# Antibody Replacements Against a Bacteroidota RNA-Binding Protein

The target is an RNA-binding protein from Bacteroidota, possibly a single domain of it.

Target sequence: MRRSKGQPIGEVIKELLKNYDITSKFNEAHIITSWDKLMGPSVTKYTVKIEVEKRILFVKLSNAALKQELSYARQKIKKMLNDEVGEEVLLDVRIY

Starting antibody Fv, numbered sequentially along each chain: VH: EVQLQQSGPVLVKPGASVKISCKASGYTFFLYFMHWVRQSNGKSLEWIGRIAPANGATSYKHNFKDKASLTVDKSSSTAYMELHSLTSEDSAVYYCARFDDTYWGQGTTLTVSS VL: QAVVTQESALTTSPGETVTLTCRSSTGAITDDNYANWVQEKPDHLFTGLIAGTSKRVPGVPARFSGSLIGDKAALTITGAQTEDEAIYFCALLFKDYTVFGGGTKLTVL

The predicted pose of the binder on its target:
């Protein structure tokens, strides 16, 4: 009885890399949607831009007083967002 | 719903210390400064200071640096103000507040009387 | 140290538009001063109205609005009502401290 041929090793590796890429993009999107959920309405209103790049969350706020206030909580924001996703997506949070 | 619930009124003698509490609910406590303000005898409001709950960092108005000590208990989402060496001039209503969305506690009346 | 100045008193009538102002001794007020407006009614009843120059607190009537006008922060009441008779304070955030104005007593006749 002949089994169907197995996938070449290169095709298996490509599928694994695709799955990692999809998971990474899903986790980054989850971080971004969690910002609005976990931050209050004033922070959400003044958030001009939010993105993840190289495992760093970049958040642009349009108000200097809010930038200063949230900078004291930067590391706890990182932990809170990673905990919401369930894994260490972020290595750093930067507020500008 | 954001709430700032303060401890009840206090009557003490001059020279005493008192600790006023402000329990926060309805938001993530470590995100926002907690400010403390007082109003004496229908006068204007005086800013006392603020604390960053995330790391305990404080800033005080100069004339309150030796009068007030601000702390937080993150596990109970409660901010505290301890007032030292009280005199009758410290009799006032004391408030905790967030200024990012302007939420105010109900006030704590402090009476210093001999 | 900054000094924050408000009109001591203003009088208006029901239905009129009135503007309260808040001035800083340090110069022009900007959005970075994060101006707050608070209403005081009898028995030390404080109600926040406006945060961050212009953000109305949920539940505050739409007749209250905040803005910057010239070098000042402003609270405008469009169509004042008798229940708007109160004392109004502004607060300005500076880098390491906050300063309240002296308050404006608004009378609505």
């Amino acid at each position: 009885m002949r089994r169907s041929k197995g996938q070449p090793i290169g095709e298996v590796i490509k599928e694994l890399l695709k799955n990692y890429d999809i998971t990474s993009k899903f986790n980054e999107a989850h971080i971004i949607t969690s910002w609005d959920k976990l931050m209050g309405p004033s922070v959400t209103k003044y958030t001009v831009k939010i993105e993840v790049e190289k495992r760093i969350l970049f958040v642009k706020l349009s108000n200097a007083a809010l930038k200063q206030e949230l900078s004291y909580a930067r590391q706890k924001i990182k932990k809170m967002l990673n905990d919401e996703v369930g894994e260490e997506v972020l290595l750093d949070v930067r507020i500008y | 719903e954001v709430q700032l619930q303060q401890s009840g009124p206090v009557l003490v003698k001059p020279g005493a210390s008192v600790k006023i509490s402000c329990k926060a609910s309805g938001y993530t406590f470590f995100l926002y400064f907690m400010h403390w303000v007082r109003q004496s005898n229908g006068k204007s409001l005086e800013w006392i200071g603020r604390i960053a709950p995330a790391n305990g960092a404080t800033s005080y108005k100069h004339n309150f640096k030796d009068k007030a000590s601000l702390t937080v208990d993150k596990s109970s989402s409660t901010a505290y103000m301890e007032l030292h060496s009280l005199t009758s001039e410290d009799s006032a209503v004391y408030y905790c507040a967030r200024f990012d969305d302007t939420y105010w506690g109900q006030g704590t009346t402090l009476t210093v009387s001999s | 140290q900054a000094v924050v100045t408000q009109e001591s008193a203003l009088t208006t009538s029901p239905g009129e538009t009135v503007t309260l102002t808040c001035r800083s001794s340090t110069g022009a007020i900007t959005d970075d001063n994060y101006a707050n407006w608070v209403q005081e009614k009898p028995d030390h009843l404080f109600t926040g109205l406006i945060a961050g120059t212009s953000k109305r607190v949920p539940g505050v009537p739409a007749r209250f609005s905040g803005s910057l006008i010239g070098d000042k922060a402003a609270l405008t009441i469009t169509g004042a009502q008798t229940e708007d008779e109160a004392i109004y304070f502004c607060a300005l955030l500076f880098k390491d401290y906050t300063v309240f104005g002296g308050g404006t007593k608004l009378t609505v006749l």

All structures and binding outcomes here are computed predictions, not experimental measurements.

## CDR-H2 and the light-chain loops

Problem: What verdict would you give heavy-chain Asn55Glu for binding the target?

Solution: Favourable; predicted binding goes up, and this variant becomes the parent sequence. Both side chains merely graze target Tyr72 from CDR-H2, so the benefit may be indirect: heavy-chain Arg50 gains a hydrogen bond to that tyrosine, and light-chain Leu93 settles against target Gln68.

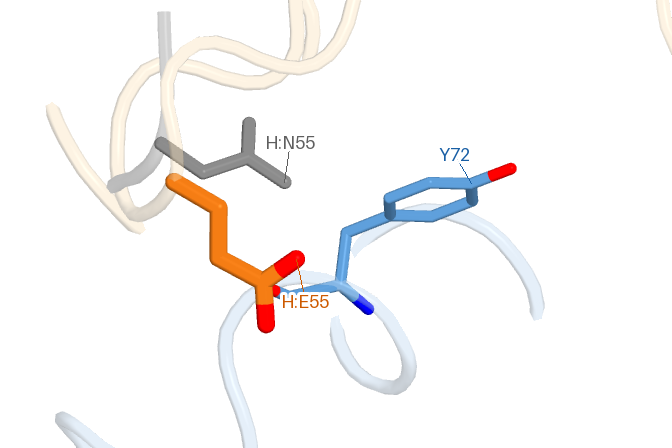
Heavy-chain Asn55Glu beside target Tyr72, with the old side chain gray, the new one orange and target residues blue. Each close-up shows one of several predicted models, with close polar atoms joined by dashes; a bond that most other predictions lack is treated as absent in the text.

Problem: Heavy-chain Arg50Phe + light-chain Lys55Ile + light-chain Leu93Asn would impair recognition of the target. True?

Solution: Not true; predicted recognition stays steady, and the parent sequence is kept. Phe50 gives up the hydrogen bond to target Tyr72, and Asn93 loses the packing against target Ala65 and Gln68. Ile55 keeps contact with target Tyr46 and adds Asn63. These effects may offset one another.

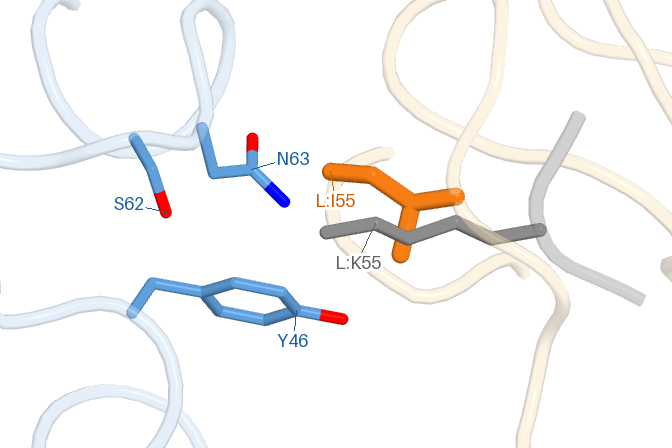
Light-chain Lys55Ile with target Tyr46, Ser62 and Asn63.

Problem: Gain, loss or no change from light-chain Leu93Tyr?

Solution: A predicted loss, so leucine stays in CDR-L3. Tyrosine still meets target Ala65 and now hydrogen-bonds to Gln68, but heavy-chain residues 31 to 33 lose contacts with target Leu66, Gln68 and Leu70. The larger ring may disturb the neighbouring fit.

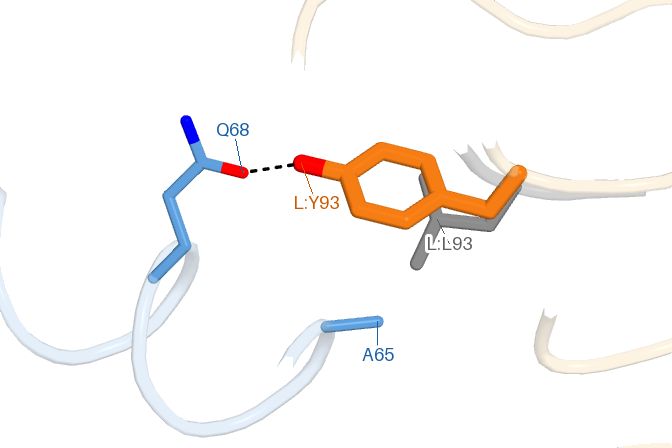
Light-chain Leu93Tyr with target Ala65 and Gln68, the old binder overlaid on the new pose.

## CDR-H3

Problem: How would you judge heavy-chain Asp101Tyr for binding?

Solution: Very unfavourable; predicted binding falls sharply, and the variant is dropped. Asp101 only brushes target Ser42 in the parent sequence. The site may lack room for an aromatic ring, but the variant has no reliable placement to confirm this.

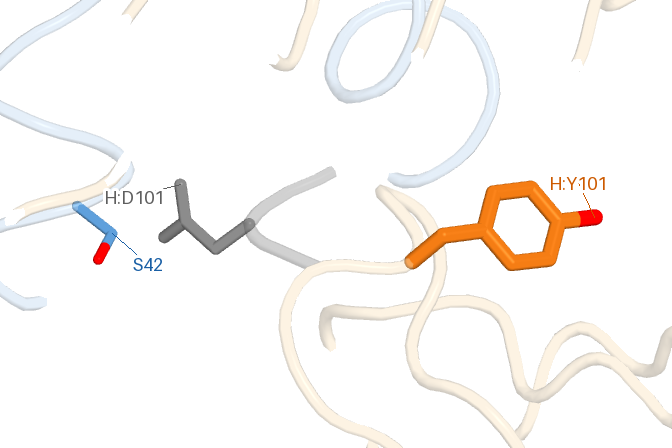
Heavy-chain Asp101Tyr near target Ser42, overlaid on the parent pose.

Problem: Heavy-chain Asp100Lys would impair recognition. True?

Solution: True; predicted recognition is severely impaired, so aspartate stays. Asp100 lies against target Glu69, another negative charge, which makes a reversal look attractive. Yet the lysine variant cannot be placed with confidence. Its long, charged side chain may be hard to accommodate here.

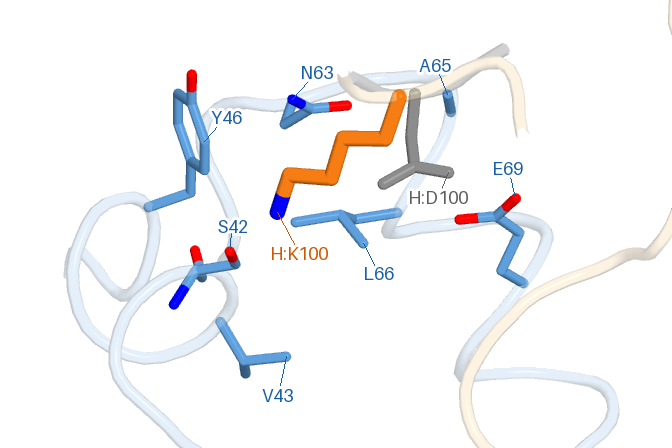
Heavy-chain Asp100Lys overlaid on the parent pose, among target residues including Ser42, Leu66 and Glu69.

## CDR-H1, CDR-L1 and neighbouring loops

Problem: Gain, loss or no change from heavy-chain Phe30Asp?

Solution: A predicted gain, carried into the parent sequence. In CDR-H1, Phe30 rests against target Ala73, Lys76 and Met80. Aspartate keeps only Lys76 but forms a salt bridge with it. The pose shifts, bringing heavy-chain Thr28 and Leu31 onto target Met80. Charge pairing and the new seating probably both help.

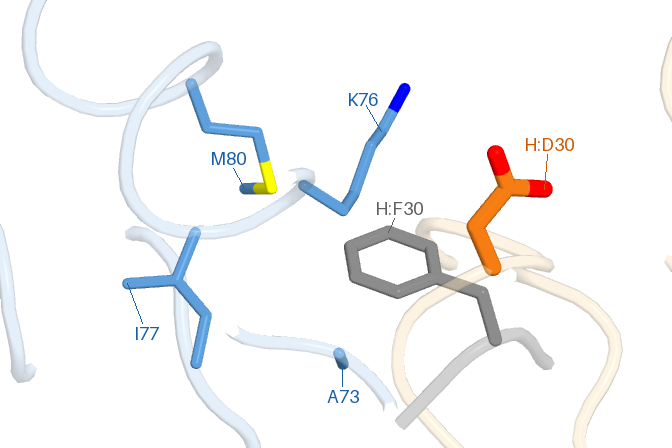
Heavy-chain Phe30Asp with target Ala73, Lys76, Ile77 and Met80.

Problem: What verdict would you give light-chain Tyr34Pro?

Solution: Unfavourable; predicted binding goes down, and tyrosine is retained. From CDR-L1 it hydrogen-bonds to target Ser42 and covers Tyr46, Asn63, Ala65 and Leu66. Proline only skims target Tyr46 and Asn63, apparently too small to cover this patch.

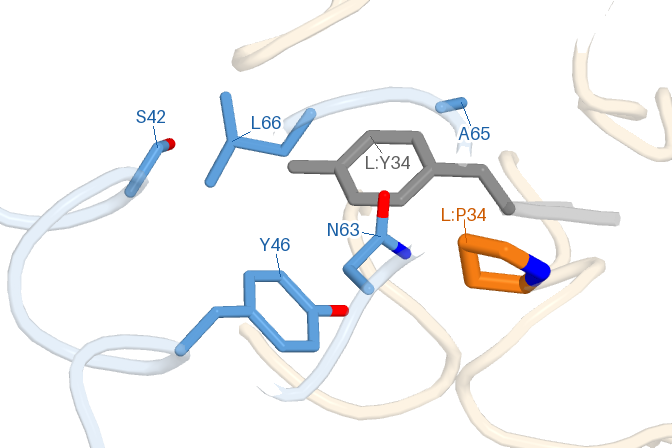
Light-chain Tyr34Pro with target Ser42, Tyr46, Asn63, Ala65 and Leu66.

Problem: Heavy-chain Glu55Lys would impair recognition. True?

Solution: True; modelled recognition is far poorer, so glutamate stays. Glu55 lies against target Tyr72, whereas the lysine variant yields no dependable complex. Positive charge may be unwelcome at this CDR-H2 site, though no contact shows why.

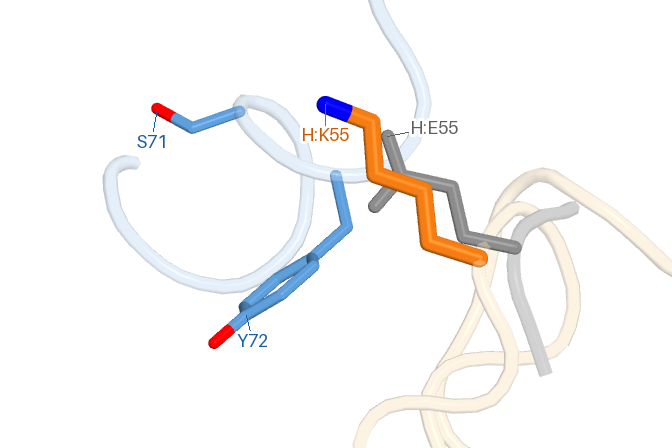
Heavy-chain Glu55Lys with target Ser71 and Tyr72.

Problem: Gain, loss or no change from heavy-chain Asp30Pro + Leu31Trp + Ala57Val?

Solution: A large predicted loss, and the variant is discarded. In the parent sequence, Asp30 pairs with target Lys76, Leu31 touches target Met39 and Met80, and Ala57 meets target Tyr72. Proline removes the charge, while the other replacements add bulk. The resulting pose is uncertain, and no single replacement can be blamed.

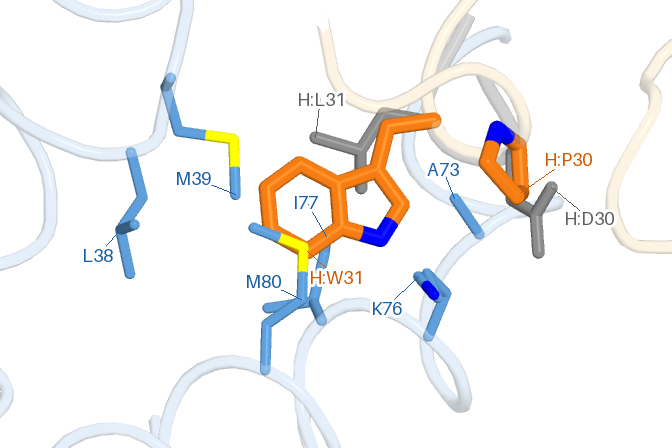
Heavy-chain Asp30Pro + Leu31Trp overlaid on the parent pose, near target Met39, Lys76 and Met80.

Problem: How would you judge light-chain Asp31Glu?

Solution: Neutral; predicted binding is flat, and the parent sequence stands. This CDR-L1 residue bonds to target Asn63 through its backbone in both versions. The longer glutamate adds a hydrogen bond to target Tyr46 without evident benefit.

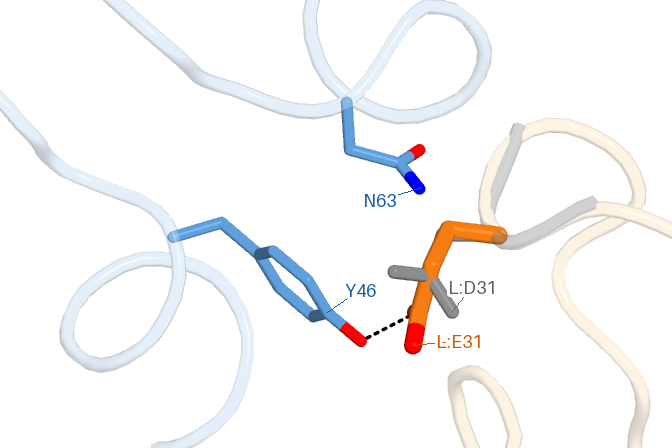
Light-chain Asp31Glu with target Tyr46 and Asn63.

## Around target Ser42 and Glu69

Problem: Heavy-chain Asp101Ala would impair recognition. True?

Solution: True; predicted recognition suffers greatly, so aspartate remains. In the current parent sequence, Asp101 touches target Pro41 and hydrogen-bonds to both the backbone and side chain of Ser42. Alanine hardly reaches that serine. Together with the tyrosine result, this suggests a need for a compact hydrogen-bond acceptor.

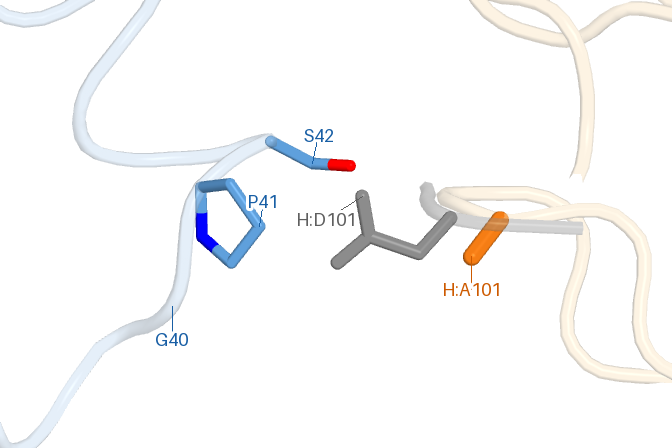
Heavy-chain Asp101Ala with target Gly40, Pro41 and Ser42.

Problem: Gain, loss or no change from heavy-chain Tyr32Phe + heavy-chain Asp100Ile + light-chain Asn33His?

Solution: A predicted gain, and all three enter the parent sequence. Phe32 rests on target Val43, giving up tyrosine's contact with Glu69 and its hydrogen bond to the Gly40 backbone. Ile100 loses a backbone bond to target Ser42 but lies against Leu66 and Glu69 without aspartate's like charge. Light-chain residue 33 makes no lasting target contact in either form. Less repulsion and better nonpolar packing are plausible causes, but the individual contributions are unknown.

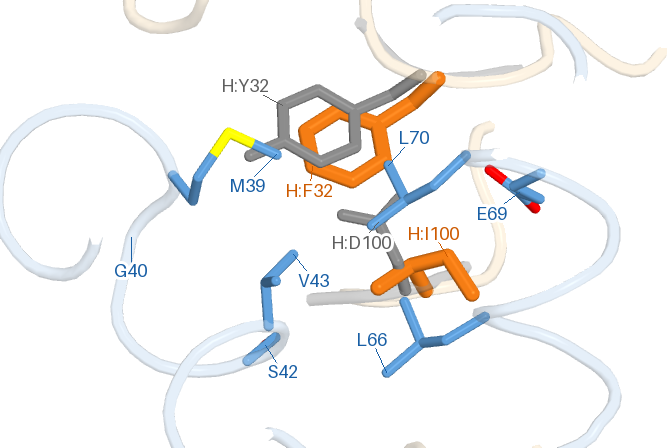
Heavy-chain Tyr32Phe + Asp100Ile with target residues including Gly40, Val43, Leu66 and Glu69.

## Along the target from Ala64 to Met80

Problem: What verdict would you give heavy-chain Glu55Gln?

Solution: Neutral; computed binding is level, and Glu55 is kept. Glutamine preserves the packing against target Tyr72 and adds a hydrogen bond to its backbone. Since asparagine and lysine both fare worse than glutamate, the site seems to favour this length, either acidic or neutral.

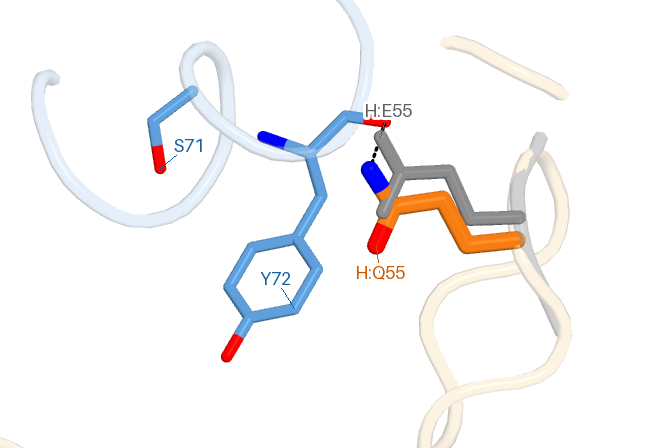
Heavy-chain Glu55Gln with target Ser71 and Tyr72.

Problem: Light-chain Asp32Asn would impair recognition. True?

Solution: Not true; predicted recognition holds steady, and the parent sequence is unchanged. Both residues touch target Ala64 from CDR-L1 and hydrogen-bond to its backbone, so the charge appears dispensable.

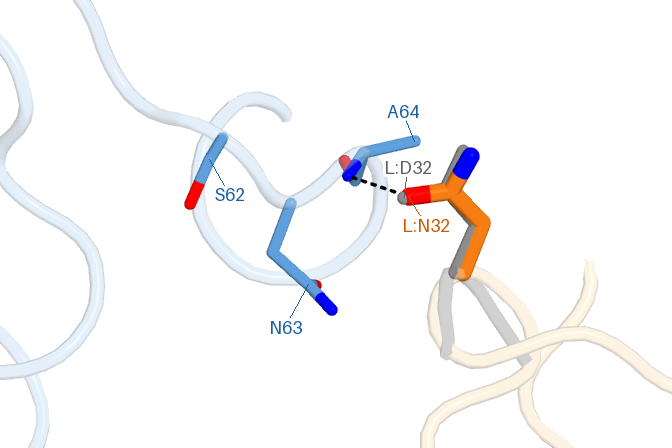
Light-chain Asp32Asn with target Ser62, Asn63 and Ala64.

Problem: Gain, loss or no change from light-chain Lys95Glu?

Solution: No appreciable change is predicted, and lysine stays. This CDR-L3 position bonds to target Gln68 through its backbone either way, which probably explains why it tolerates a charge reversal.

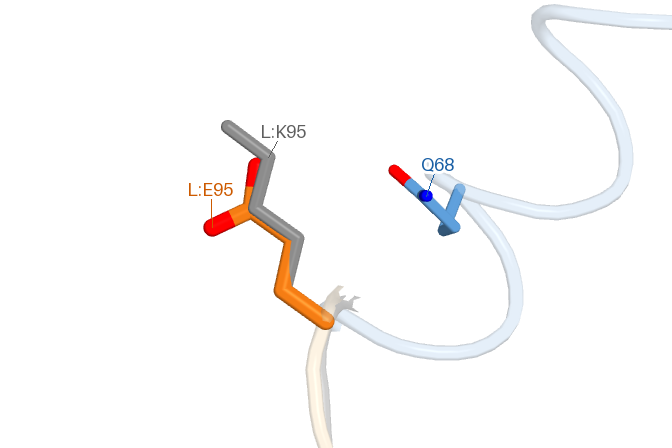
Light-chain Lys95Glu with target Gln68.

Problem: How would you judge heavy-chain His35Phe?

Solution: Unfavourable; predicted binding declines, so histidine remains in CDR-H1. Its glancing contact with target Glu69 disappears with phenylalanine. Heavy-chain Phe33 and Ile100 also lose packing against target Gln68 and Glu69, respectively, suggesting that histidine helps position its neighbours.

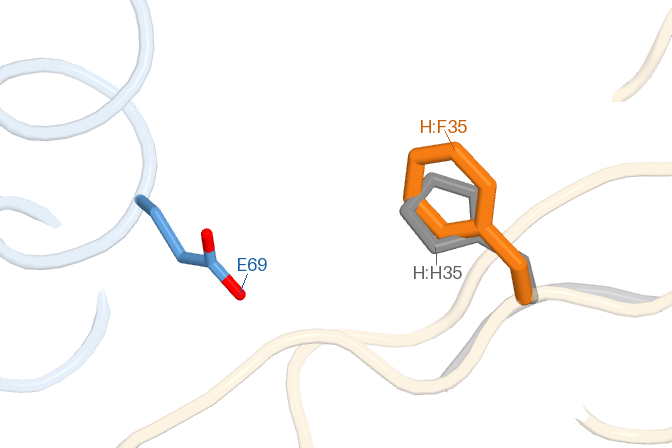
Heavy-chain His35Phe with target Glu69.

Problem: Heavy-chain Phe33Trp would impair recognition. True?

Solution: True; recognition is predicted to weaken, and phenylalanine is kept. Both rings meet target Gln68, Glu69 and Tyr72, and the backbone bond to Glu69 persists. The bulkier tryptophan may act indirectly: heavy-chain Asp101 loses its bond to target Ser42, heavy-chain Ile100 leaves target Glu69, and light-chain Leu93 leaves target Ala65.

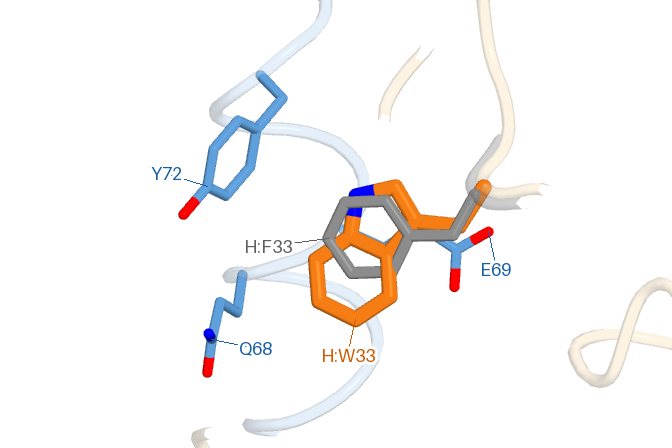
Heavy-chain Phe33Trp with target Gln68, Glu69 and Tyr72.

Problem: Gain, loss or no change from heavy-chain Thr28Phe?

Solution: Essentially no change in predicted binding, so threonine stays. The ring keeps this CDR-H1 position against target Met80 and also reaches Leu38, while light-chain Lys55 loses a hydrogen bond to target Ser42. The extra nonpolar contact brings no net advantage.

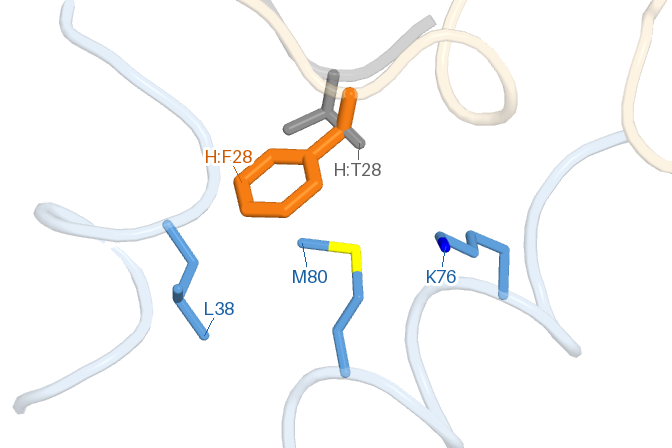
Heavy-chain Thr28Phe with target Leu38, Lys76 and Met80.

## The whole interface

The best design carries heavy-chain Phe30Asp + Tyr32Phe + Asn55Glu + Asp100Ile and light-chain Asn33His. It is predicted to bind far better than the start, with a confidently modelled interface.

Final sequence: VH: EVQLQQSGPVLVKPGASVKISCKASGYTFDLFFMHWVRQSNGKSLEWIGRIAPAEGATSYKHNFKDKASLTVDKSSSTAYMELHSLTSEDSAVYYCARFIDTYWGQGTTLTVSS VL: QAVVTQESALTTSPGETVTLTCRSSTGAITDDHYANWVQEKPDHLFTGLIAGTSKRVPGVPARFSGSLIGDKAALTITGAQTEDEAIYFCALLFKDYTVFGGGTKLTVL

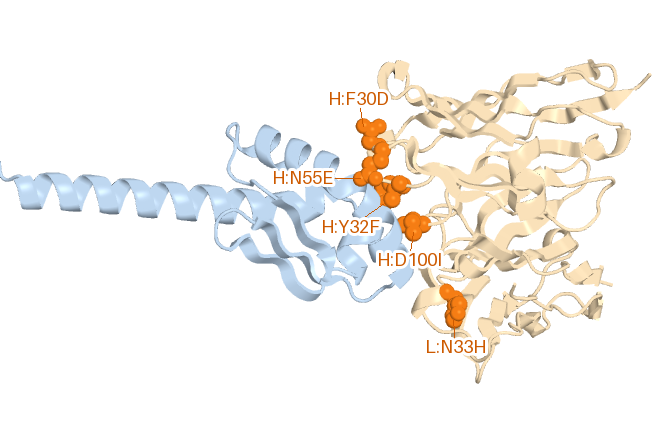
The final complex, with the target pale blue, the binder pale orange and side chains that differ from the start as orange spheres.

On the heavy chain, the predictions favour aspartate at 30 to pair with target Lys76, aspartate at 101 to hydrogen-bond with target Ser42, and glutamate or glutamine at 55 beside target Tyr72. They also favour phenylalanine at 33 against the target helix bearing Glu69, with histidine at 35 nearby. Nonpolar heavy-chain Phe32 and Ile100 appear to suit target Val43 and Leu66, though their support comes only from a combined variant.

On the light chain, they favour the broad ring of Tyr34 over target Tyr46, Asn63 and Ala65, and leucine rather than tyrosine at 93. Light-chain positions 31, 32 and 95, whose hydrogen bonds involve backbone atoms, tolerate the replacements tried.

The predictions argue against lysine at heavy-chain 55 or 100, alanine or tyrosine at heavy-chain 101, larger rings at heavy-chain 33 or 35, proline at light-chain 34, and the heavy-chain combination Asp30Pro + Leu31Trp + Ala57Val.